Client: My target is an AlpA family phage regulatory protein from Micromonospora, possibly just one domain of it, and my binder is an antibody Fv. How does the starting design sit?

Target: MGEPEVPGPLVGPGEIMDMLGVSRSRFRQIILQPYFPRPFQILQAGAIWLRSDVEAYIRDYRRPKPPADEDEQG

Starting design: VH: QVQLQESGGDLVKPGGSLRLSCAASGFTFSDYWMNWVRQAPGKGLEWLSSIISNGILTNYADSVKGRFTISRDNAKNSLYLQMNSLRAEDTAVYYCARERPYRSRFPVILYWGQGTLVTVSS VL: QSALTQPPSASGSPGQSVTISCTGTSSNLGPHNPVSWYQQHPGKAPKLMIYENSKRPSGVPDRFSGSKSGNTASLTVSGLQAEDEADYFCSSLVTPYIYVFGGGTKLTVL

Predicted complex (target, then binder):
Amino acid sequence: MGEPEVPGPLVGPGEIMDMLGVSRSRFRQIILQPYFPRPFQILQAGAIWLRSDVEAYIRDYRRPKPPADEDEQG
Amino acid sequence: QVQLQESGGDLVKPGGSLRLSCAASGFTFSDYWMNWVRQAPGKGLEWLSSIISNGILTNYADSVKGRFTISRDNAKNSLYLQMNSLRAEDTAVYYCARERPYRSRFPVILYWGQGTLVTVSS
Amino acid sequence: QSALTQPPSASGSPGQSVTISCTGTSSNLGPHNPVSWYQQHPGKAPKLMIYENSKRPSGVPDRFSGSKSGNTASLTVSGLQAEDEADYFCSSLVTPYIYVFGGGTKLTVL
């Protein structure tokens, strides 16, 4: 008997809104952008994502990590 | 070897209905999102519809929304397109199409069937 | 009308390079809308040549290249060969679920 493969940690809309620091209205816009990851699964209760996919999205597409004292100094 | 085979294309009169089928083999059908794309004779491609692997979510182009219904039967490895209220402008070759695996960074249609011709004419 | 605009035709002689454009809007072919390109020979299904703007699937020769600037994507076919004579279509991912296509360009090898 082999070990079943389990997906990594899963997140729903509430968790993602917390991870991104965004309102529900902004979240709804973000998930329609083509570079936002597709859900791991869509259930009648709602969509679920892999946490790792959302983390990759944040790393790759949310505001670039600038050097601390350059562009953001405003 | 991924294979997609469309069938059910026919000559129909305007206002009529037709059901297209697509038989899939060479991959685990239930793991993939599926699409319908059409091509009018001598014209470009038009994406029509998609359905996710478990069938719960479907999407449609505005040109066919309300008239066409995508469905799938994972036990039969089959994709369907029910076409109602057909119009002359629906005349096209209809392709069944599979995307890359869902874990790809961006979705893209990779495999296409040979197509089935639908002609809507008086 | 196609959602993306391509020239209806393009041509070149064997060994030359040809570039085919594909223009959309900021909402359907912007910086973050990945573009794909398909080759279609007469009577055949389309074949994926480029995805994610510039990546080639396995088995596609490196003389096919893709790029994007502003709201315009480009397919360049270098070292033209007779078998490159075909229709070429661009496609863009508009949401994670929805695609649009260009109207196609007939490439003739002279």

Consultant: Everything I describe, structures and outcomes alike, reflects how a computer model sees the interface and has not been measured in a lab. H: and L: mark the heavy and light chains, each numbered sequentially, and target residues have no prefix.

The Fv gathers around a target loop running from Q33 to P39. H:W33 and H:P107 pack against R38, which forms a salt bridge with H:E99 and a hydrogen bond with the backbone of L:P96. P34 lies against H:F106, L:P34, L:L93 and L:P96. To one side, CDR-H2 covers the strand residues I42 and L43, while H:R103 and H:R105 reach the helical residues D53 and Y61.

Client: In CDR-H1, H:W33 lies against R38. What does H:W33Y do?

Consultant: The modelled interface improves, and this variant becomes the incumbent. Tyrosine still packs on R38, while L:H32 picks up Y61 and L:Y97 lets go of P39. A smaller aromatic with a polar tip may fit better beside the arginine.

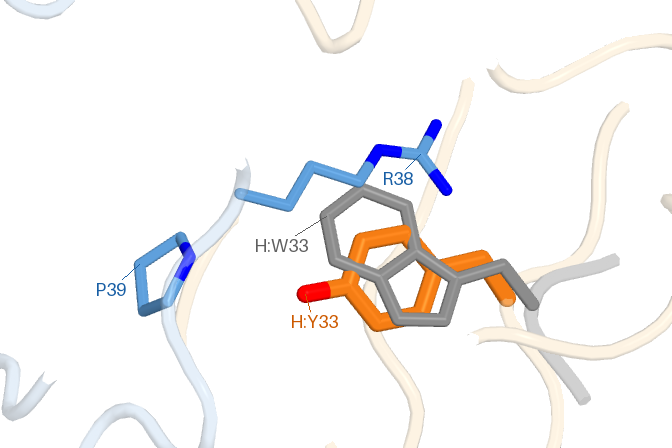
H:W33Y is shown with target R38 and P39, with the old side chain in gray, the new one in orange and the target's residues in blue. Only one of the repeated predictions is pictured each time, with dashes for its possible hydrogen bonds; the discussion ignores those that don't recur across predictions.

Client: L:L93 in CDR-L3 rests on the target's P34. How does L:L93A compare with the incumbent?

Consultant: It is predicted to be deleterious. Alanine still touches P34, but the surroundings shift: H:P107 moves from R38 to P34, L:P96 loses its backbone hydrogen bond to R38, and H:F106 replaces L:H32 on Y61. Leucine's bulk probably keeps the target loop in register.

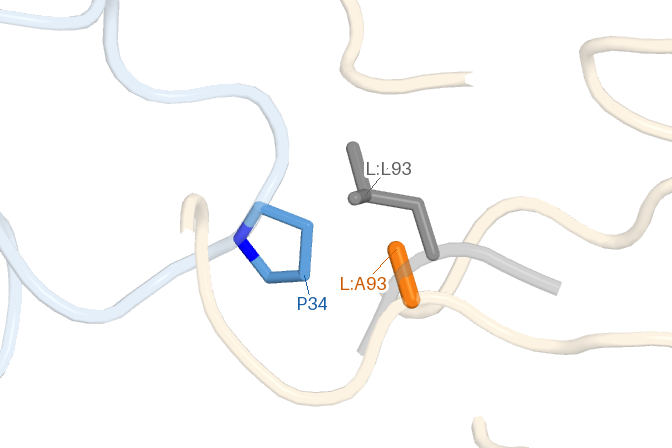
A close-up shows L:L93A beside target P34.

Client: Take the incumbent's H:Y33, which packs on R38. What about H:Y33F?

Consultant: Predicted affinity decreases, so tyrosine stays. Phenylalanine keeps the R38 packing, though elsewhere a contact between L:T95 and L32 disappears. Only the hydroxyl has been removed, which suggests that it matters, but no specific hydrogen bond accounts for this.

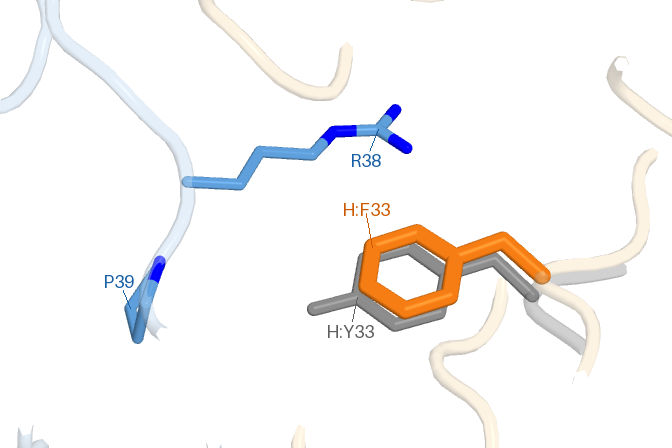
H:Y33F appears with target R38 and P39.

Client: H:N54 in CDR-H2 hydrogen-bonds to the backbone of I42. And with H:N54G?

Consultant: The modelled interface deteriorates. Glycine makes no lasting contact with the target. An exposed strand backbone offers polar groups that an asparagine amide can pair with, and losing that pairing is the likely cost.

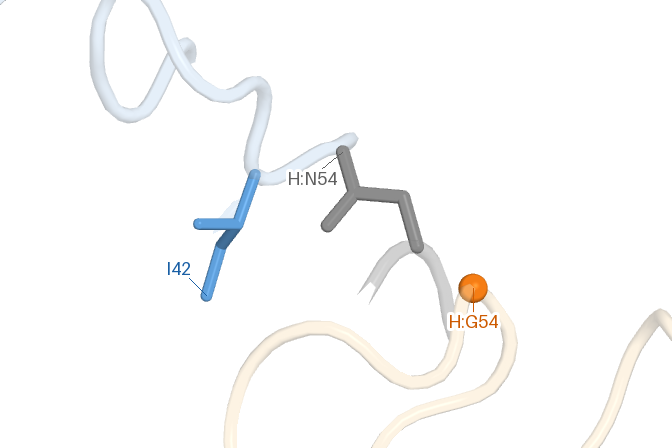
H:N54G is drawn next to target I42.

Client: L:Y99 in CDR-L3 only grazes R38. How does L:Y99R fare?

Consultant: This edit is predicted to be deleterious. It puts a positive charge close to R38, so repulsion is the probable cause. L:H32 also leaves Y61, and new packing by H:R105 on Y61 and by L:P34 on the target's P34 does not compensate.

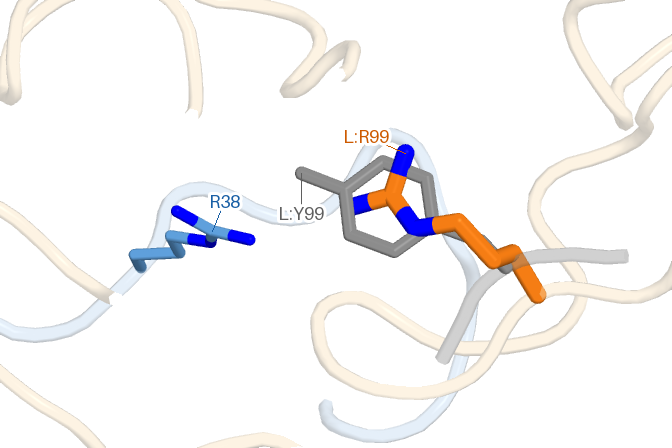
The view shows L:Y99R and target R38.

Client: In the incumbent, H:Y102 of CDR-H3 packs on R38 and hydrogen-bonds to its backbone. What happens with H:Y102W?

Consultant: Predicted affinity is about the same, and the incumbent stands. Tryptophan gives up the R38 contacts and lies against F40 instead. Aromatic packing there may offset what is lost.

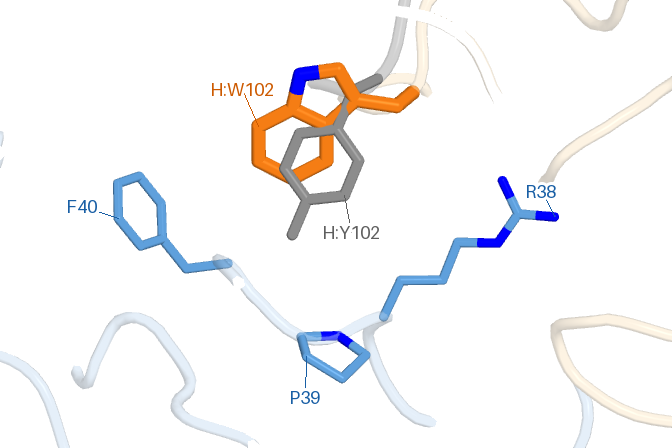
H:Y102W is shown with target R38, P39 and F40.

Client: H:I52 in CDR-H2 sits against I42. What is the effect of H:I52F?

Consultant: It is predicted to be neutral and is not carried forward. The ring covers Q41 as well as I42, H:N54 gains a hydrogen bond to Q41, and L:Y97 settles on R38 and P39. The extra contacts bring no net gain, perhaps because accommodating the ring has its own cost.

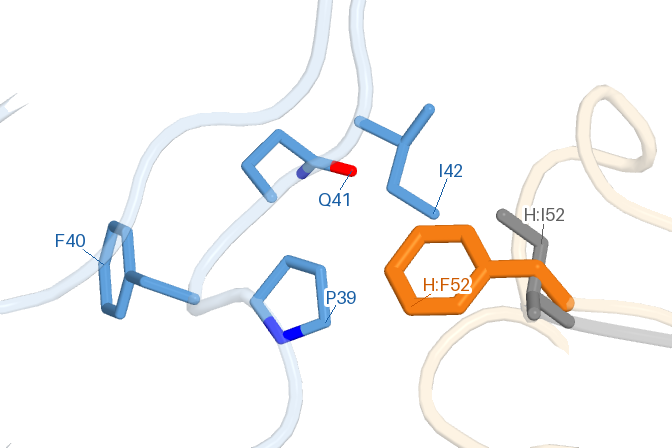
H:I52F appears beside target P39, F40, Q41 and I42.

Client: L:T95 in CDR-L3 packs on L32, a helical residue. What does L:T95L give?

Consultant: The modelled interface deteriorates sharply. The Fv can no longer be placed on the target with confidence, so there are no new contacts to interpret. Leucine might seem a natural partner for L32, but it may be too long for this space.

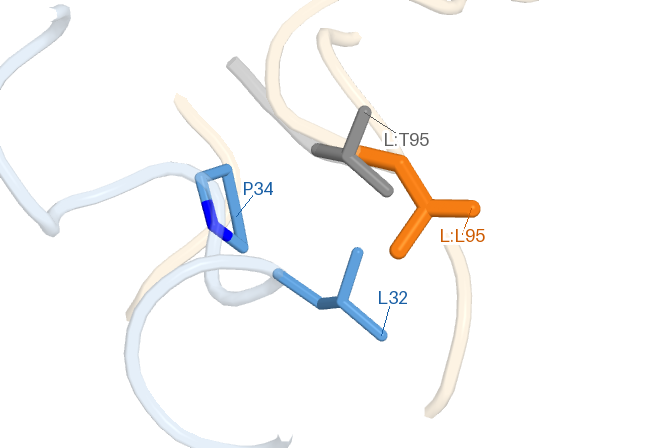
L:T95L is drawn with target L32 and P34.

Client: And L:T95A, replacing that same threonine against L32?

Consultant: Predicted affinity decreases steeply. Alanine hardly reaches L32 or P34, and neighbouring L:P96 comes off P34. H:R105 gains packing on Y61 and L:Y97 on R38, without rescuing the variant. Threonine seems both to fill this spot and to support the shape of CDR-L3.

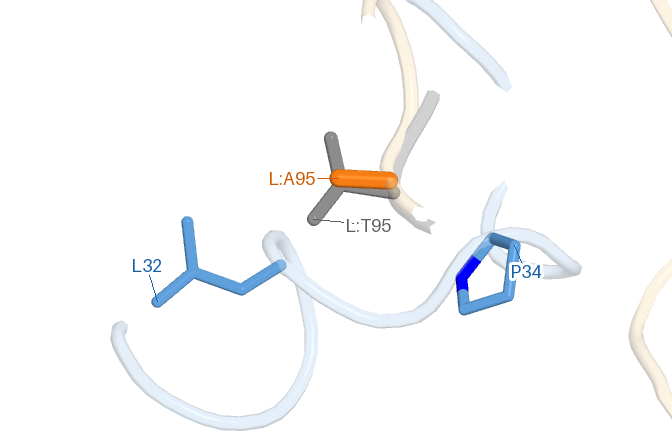
A close-up shows L:T95A with target L32 and P34.

Client: Back to H:Y102, with its packing and backbone hydrogen bond at R38. What about H:Y102F?

Consultant: The modelled interface is essentially as good as before, and tyrosine stays. Phenylalanine loses the R38 contacts and merely brushes F40. Taken with the tryptophan result, this suggests that the hydrogen bond adds little and that the position accepts various aromatics.

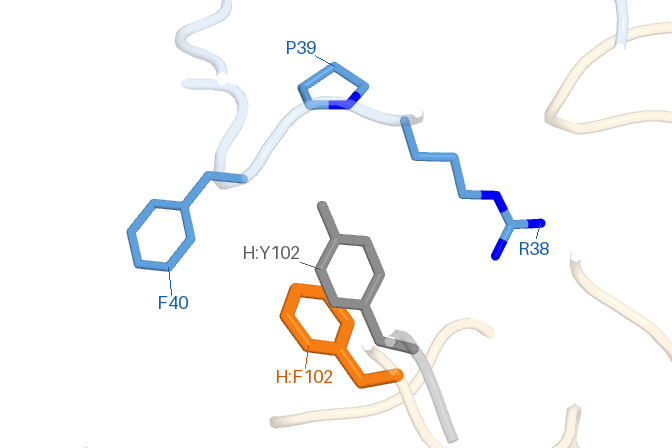
H:Y102F is pictured with target R38, P39 and F40.

Client: How does L:L93E do, where the leucine packs on the target's P34?

Consultant: It is predicted to be strongly deleterious, and no reliable binding arrangement emerges. A carboxylate against a nonpolar proline ring would probably shed water without finding a partner. Together with the alanine variant, this points to a need for hydrophobic bulk.

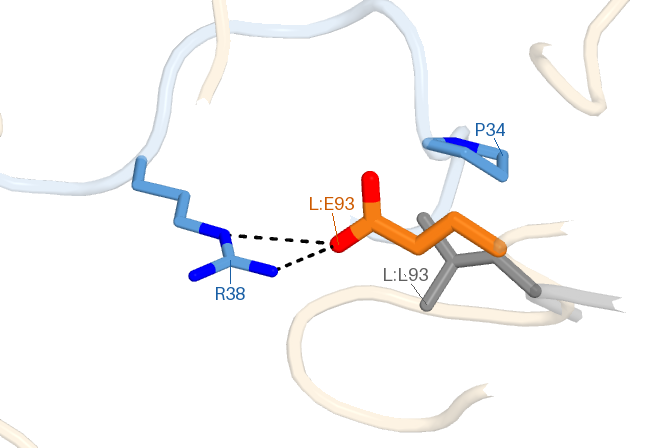
L:L93E is shown near target P34 and R38.

Client: H:P107 in CDR-H3 lies against R38. What follows from H:P107L?

Consultant: A large decrease in predicted affinity. The position of the Fv becomes too uncertain to read contacts from. Proline may hold CDR-H3 in the shape that receives R38, or leucine may simply crowd the arginine.

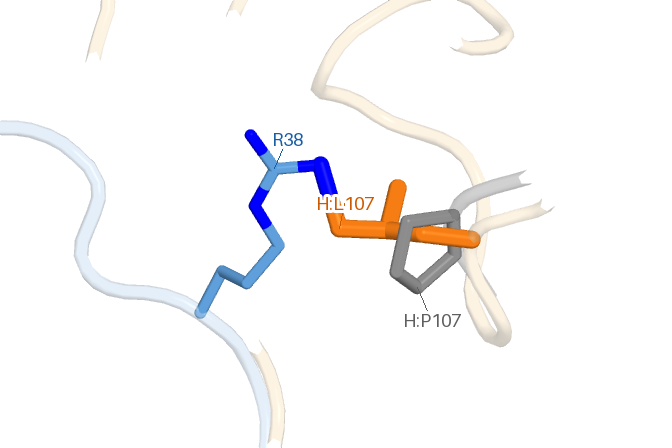
The view shows H:P107L beside target R38.

Client: L:P96 packs on L32, Q33 and P34, and its backbone hydrogen-bonds to R38. What does L:P96S do?

Consultant: The modelled interface deteriorates. Serine keeps the bond to R38 and adds hydrogen bonds to the backbone of Q33 and F36, but the packing is gone. I infer that proline's nonpolar surface and rigidity are worth more here than those polar links.

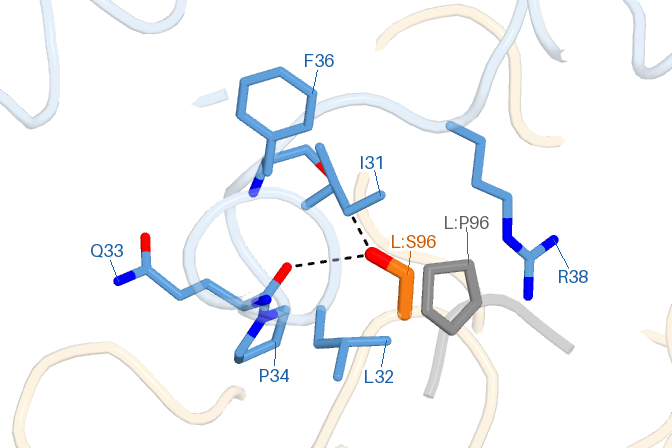
L:P96S appears with target I31, L32, Q33, P34, F36 and R38.

Client: What about L:T95S, at the threonine that rests on L32?

Consultant: That is predicted to be deleterious, though less so than alanine or leucine. Serine only skims L32 and P34, and L:P96 again loses P34. The hydroxyl may preserve part of threonine's role, while the methyl group appears necessary for proper packing.

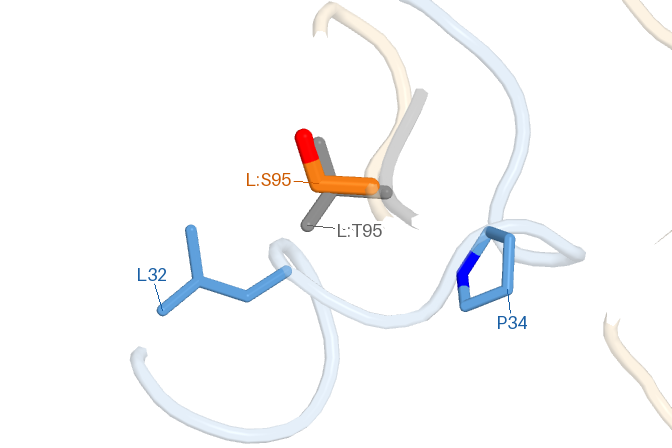
L:T95S is drawn beside target L32 and P34.

Client: H:I52 packs on I42. How does H:I52S turn out?

Consultant: Predicted affinity increases, making this the new incumbent, with both H:W33Y and H:I52S. Serine scarcely touches I42, but H:N54 gains a hydrogen bond to Q41, and L:Y97 packs on R38 and P39. Phenylalanine produced the same gains and was neutral, so they cannot be the whole explanation. Possibly serine allows them without the cost of fitting a bulky group.

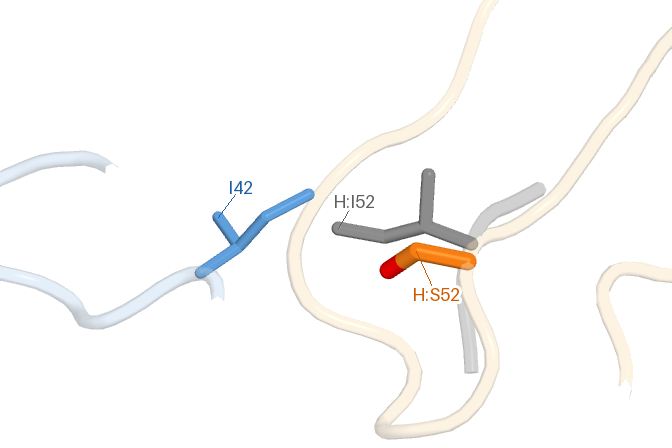
A close-up shows H:I52S with target I42.

Client: H:R103 in CDR-H3 begins with a salt bridge to D53, but in the incumbent it only just reaches that residue. What does H:R103K change?

Consultant: It is predicted to be neutral, so arginine remains. Lysine holds no persistent contact with the target. With the pairing to D53 already marginal, there is probably little to lose.

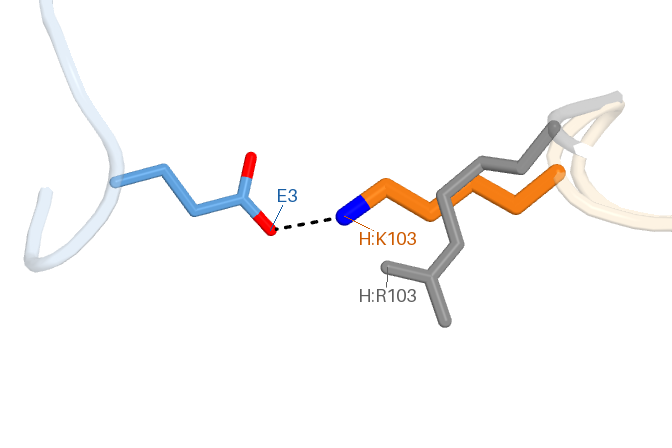
H:R103K is pictured with target E3.

Client: H:Y33 still packs on R38. What happens with H:Y33D?

Consultant: The modelled interface deteriorates greatly. Aspartate does form a salt bridge with R38, and H:Y102 gains a hydrogen bond to the backbone of P39. However, H:N54 loses Q41 and L:Y97 loses P39. R38 already has H:E99 as a counter-charge, so an aromatic wall probably serves it better than another acid.

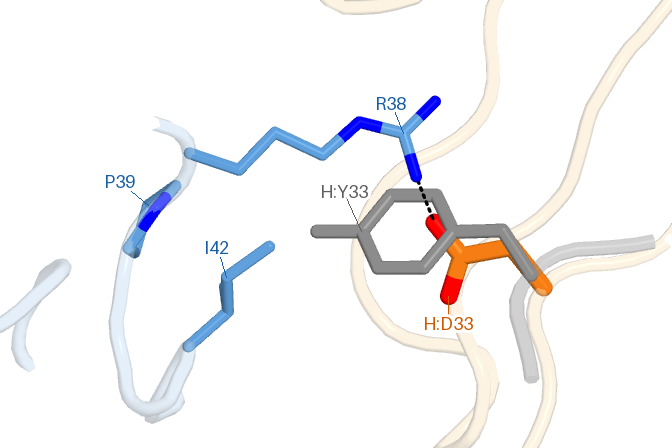
H:Y33D is shown with target R38, P39 and I42.

Client: Which design is best overall?

Consultant: The one carrying H:W33Y and H:I52S. Its predicted affinity is far higher than that of the starting design, although the modelled interface is only moderately confident.

Its sequence is: VH: QVQLQESGGDLVKPGGSLRLSCAASGFTFSDYYMNWVRQAPGKGLEWLSSISSNGILTNYADSVKGRFTISRDNAKNSLYLQMNSLRAEDTAVYYCARERPYRSRFPVILYWGQGTLVTVSS VL: QSALTQPPSASGSPGQSVTISCTGTSSNLGPHNPVSWYQQHPGKAPKLMIYENSKRPSGVPDRFSGSKSGNTASLTVSGLQAEDEADYFCSSLVTPYIYVFGGGTKLTVL

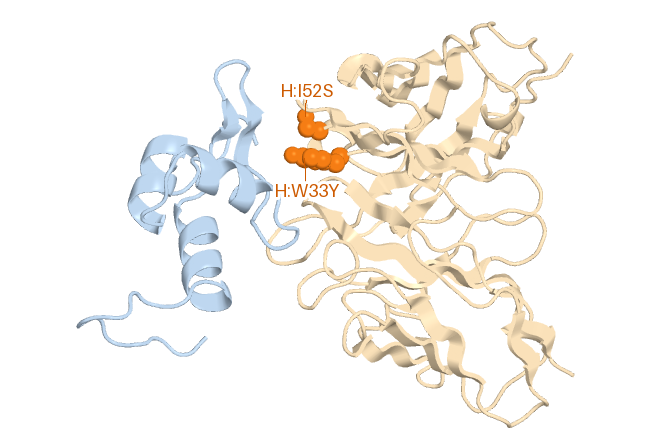
The whole final complex is shown with the target in pale blue, the binder in pale orange and the side chains that differ from the start as orange spheres.

Client: So what does this target want from a binder?

Consultant: The predictions favor a close fit around the loop that holds P34 and R38. At R38, that means tyrosine at H:33, ahead of tryptophan, phenylalanine and especially aspartate, together with proline at H:107. H:E99 supplies the salt bridge, though no variant tests it.

Against L32 and P34, they favor leucine at L:93, threonine at L:95 and proline at L:96. Position L:95 is especially demanding, as both larger and smaller replacements are predicted to be deleterious.

Along the Q41 to L43 strand, they favor asparagine at H:54 for hydrogen bonding and a small serine at H:52, with the unvaried H:I56 and H:L57 providing hydrophobic cover. There is more freedom at H:102, which accepts other aromatics, and at H:103, which accepts lysine.

On these predictions, avoid a positive charge beside R38, an acid against P34, and replacing either H:P107 or L:P96. Above all, be wary of trading snug packing for a new hydrogen bond or salt bridge, since the added polar contacts at L:96 and H:33 both come with a poorer modelled interface.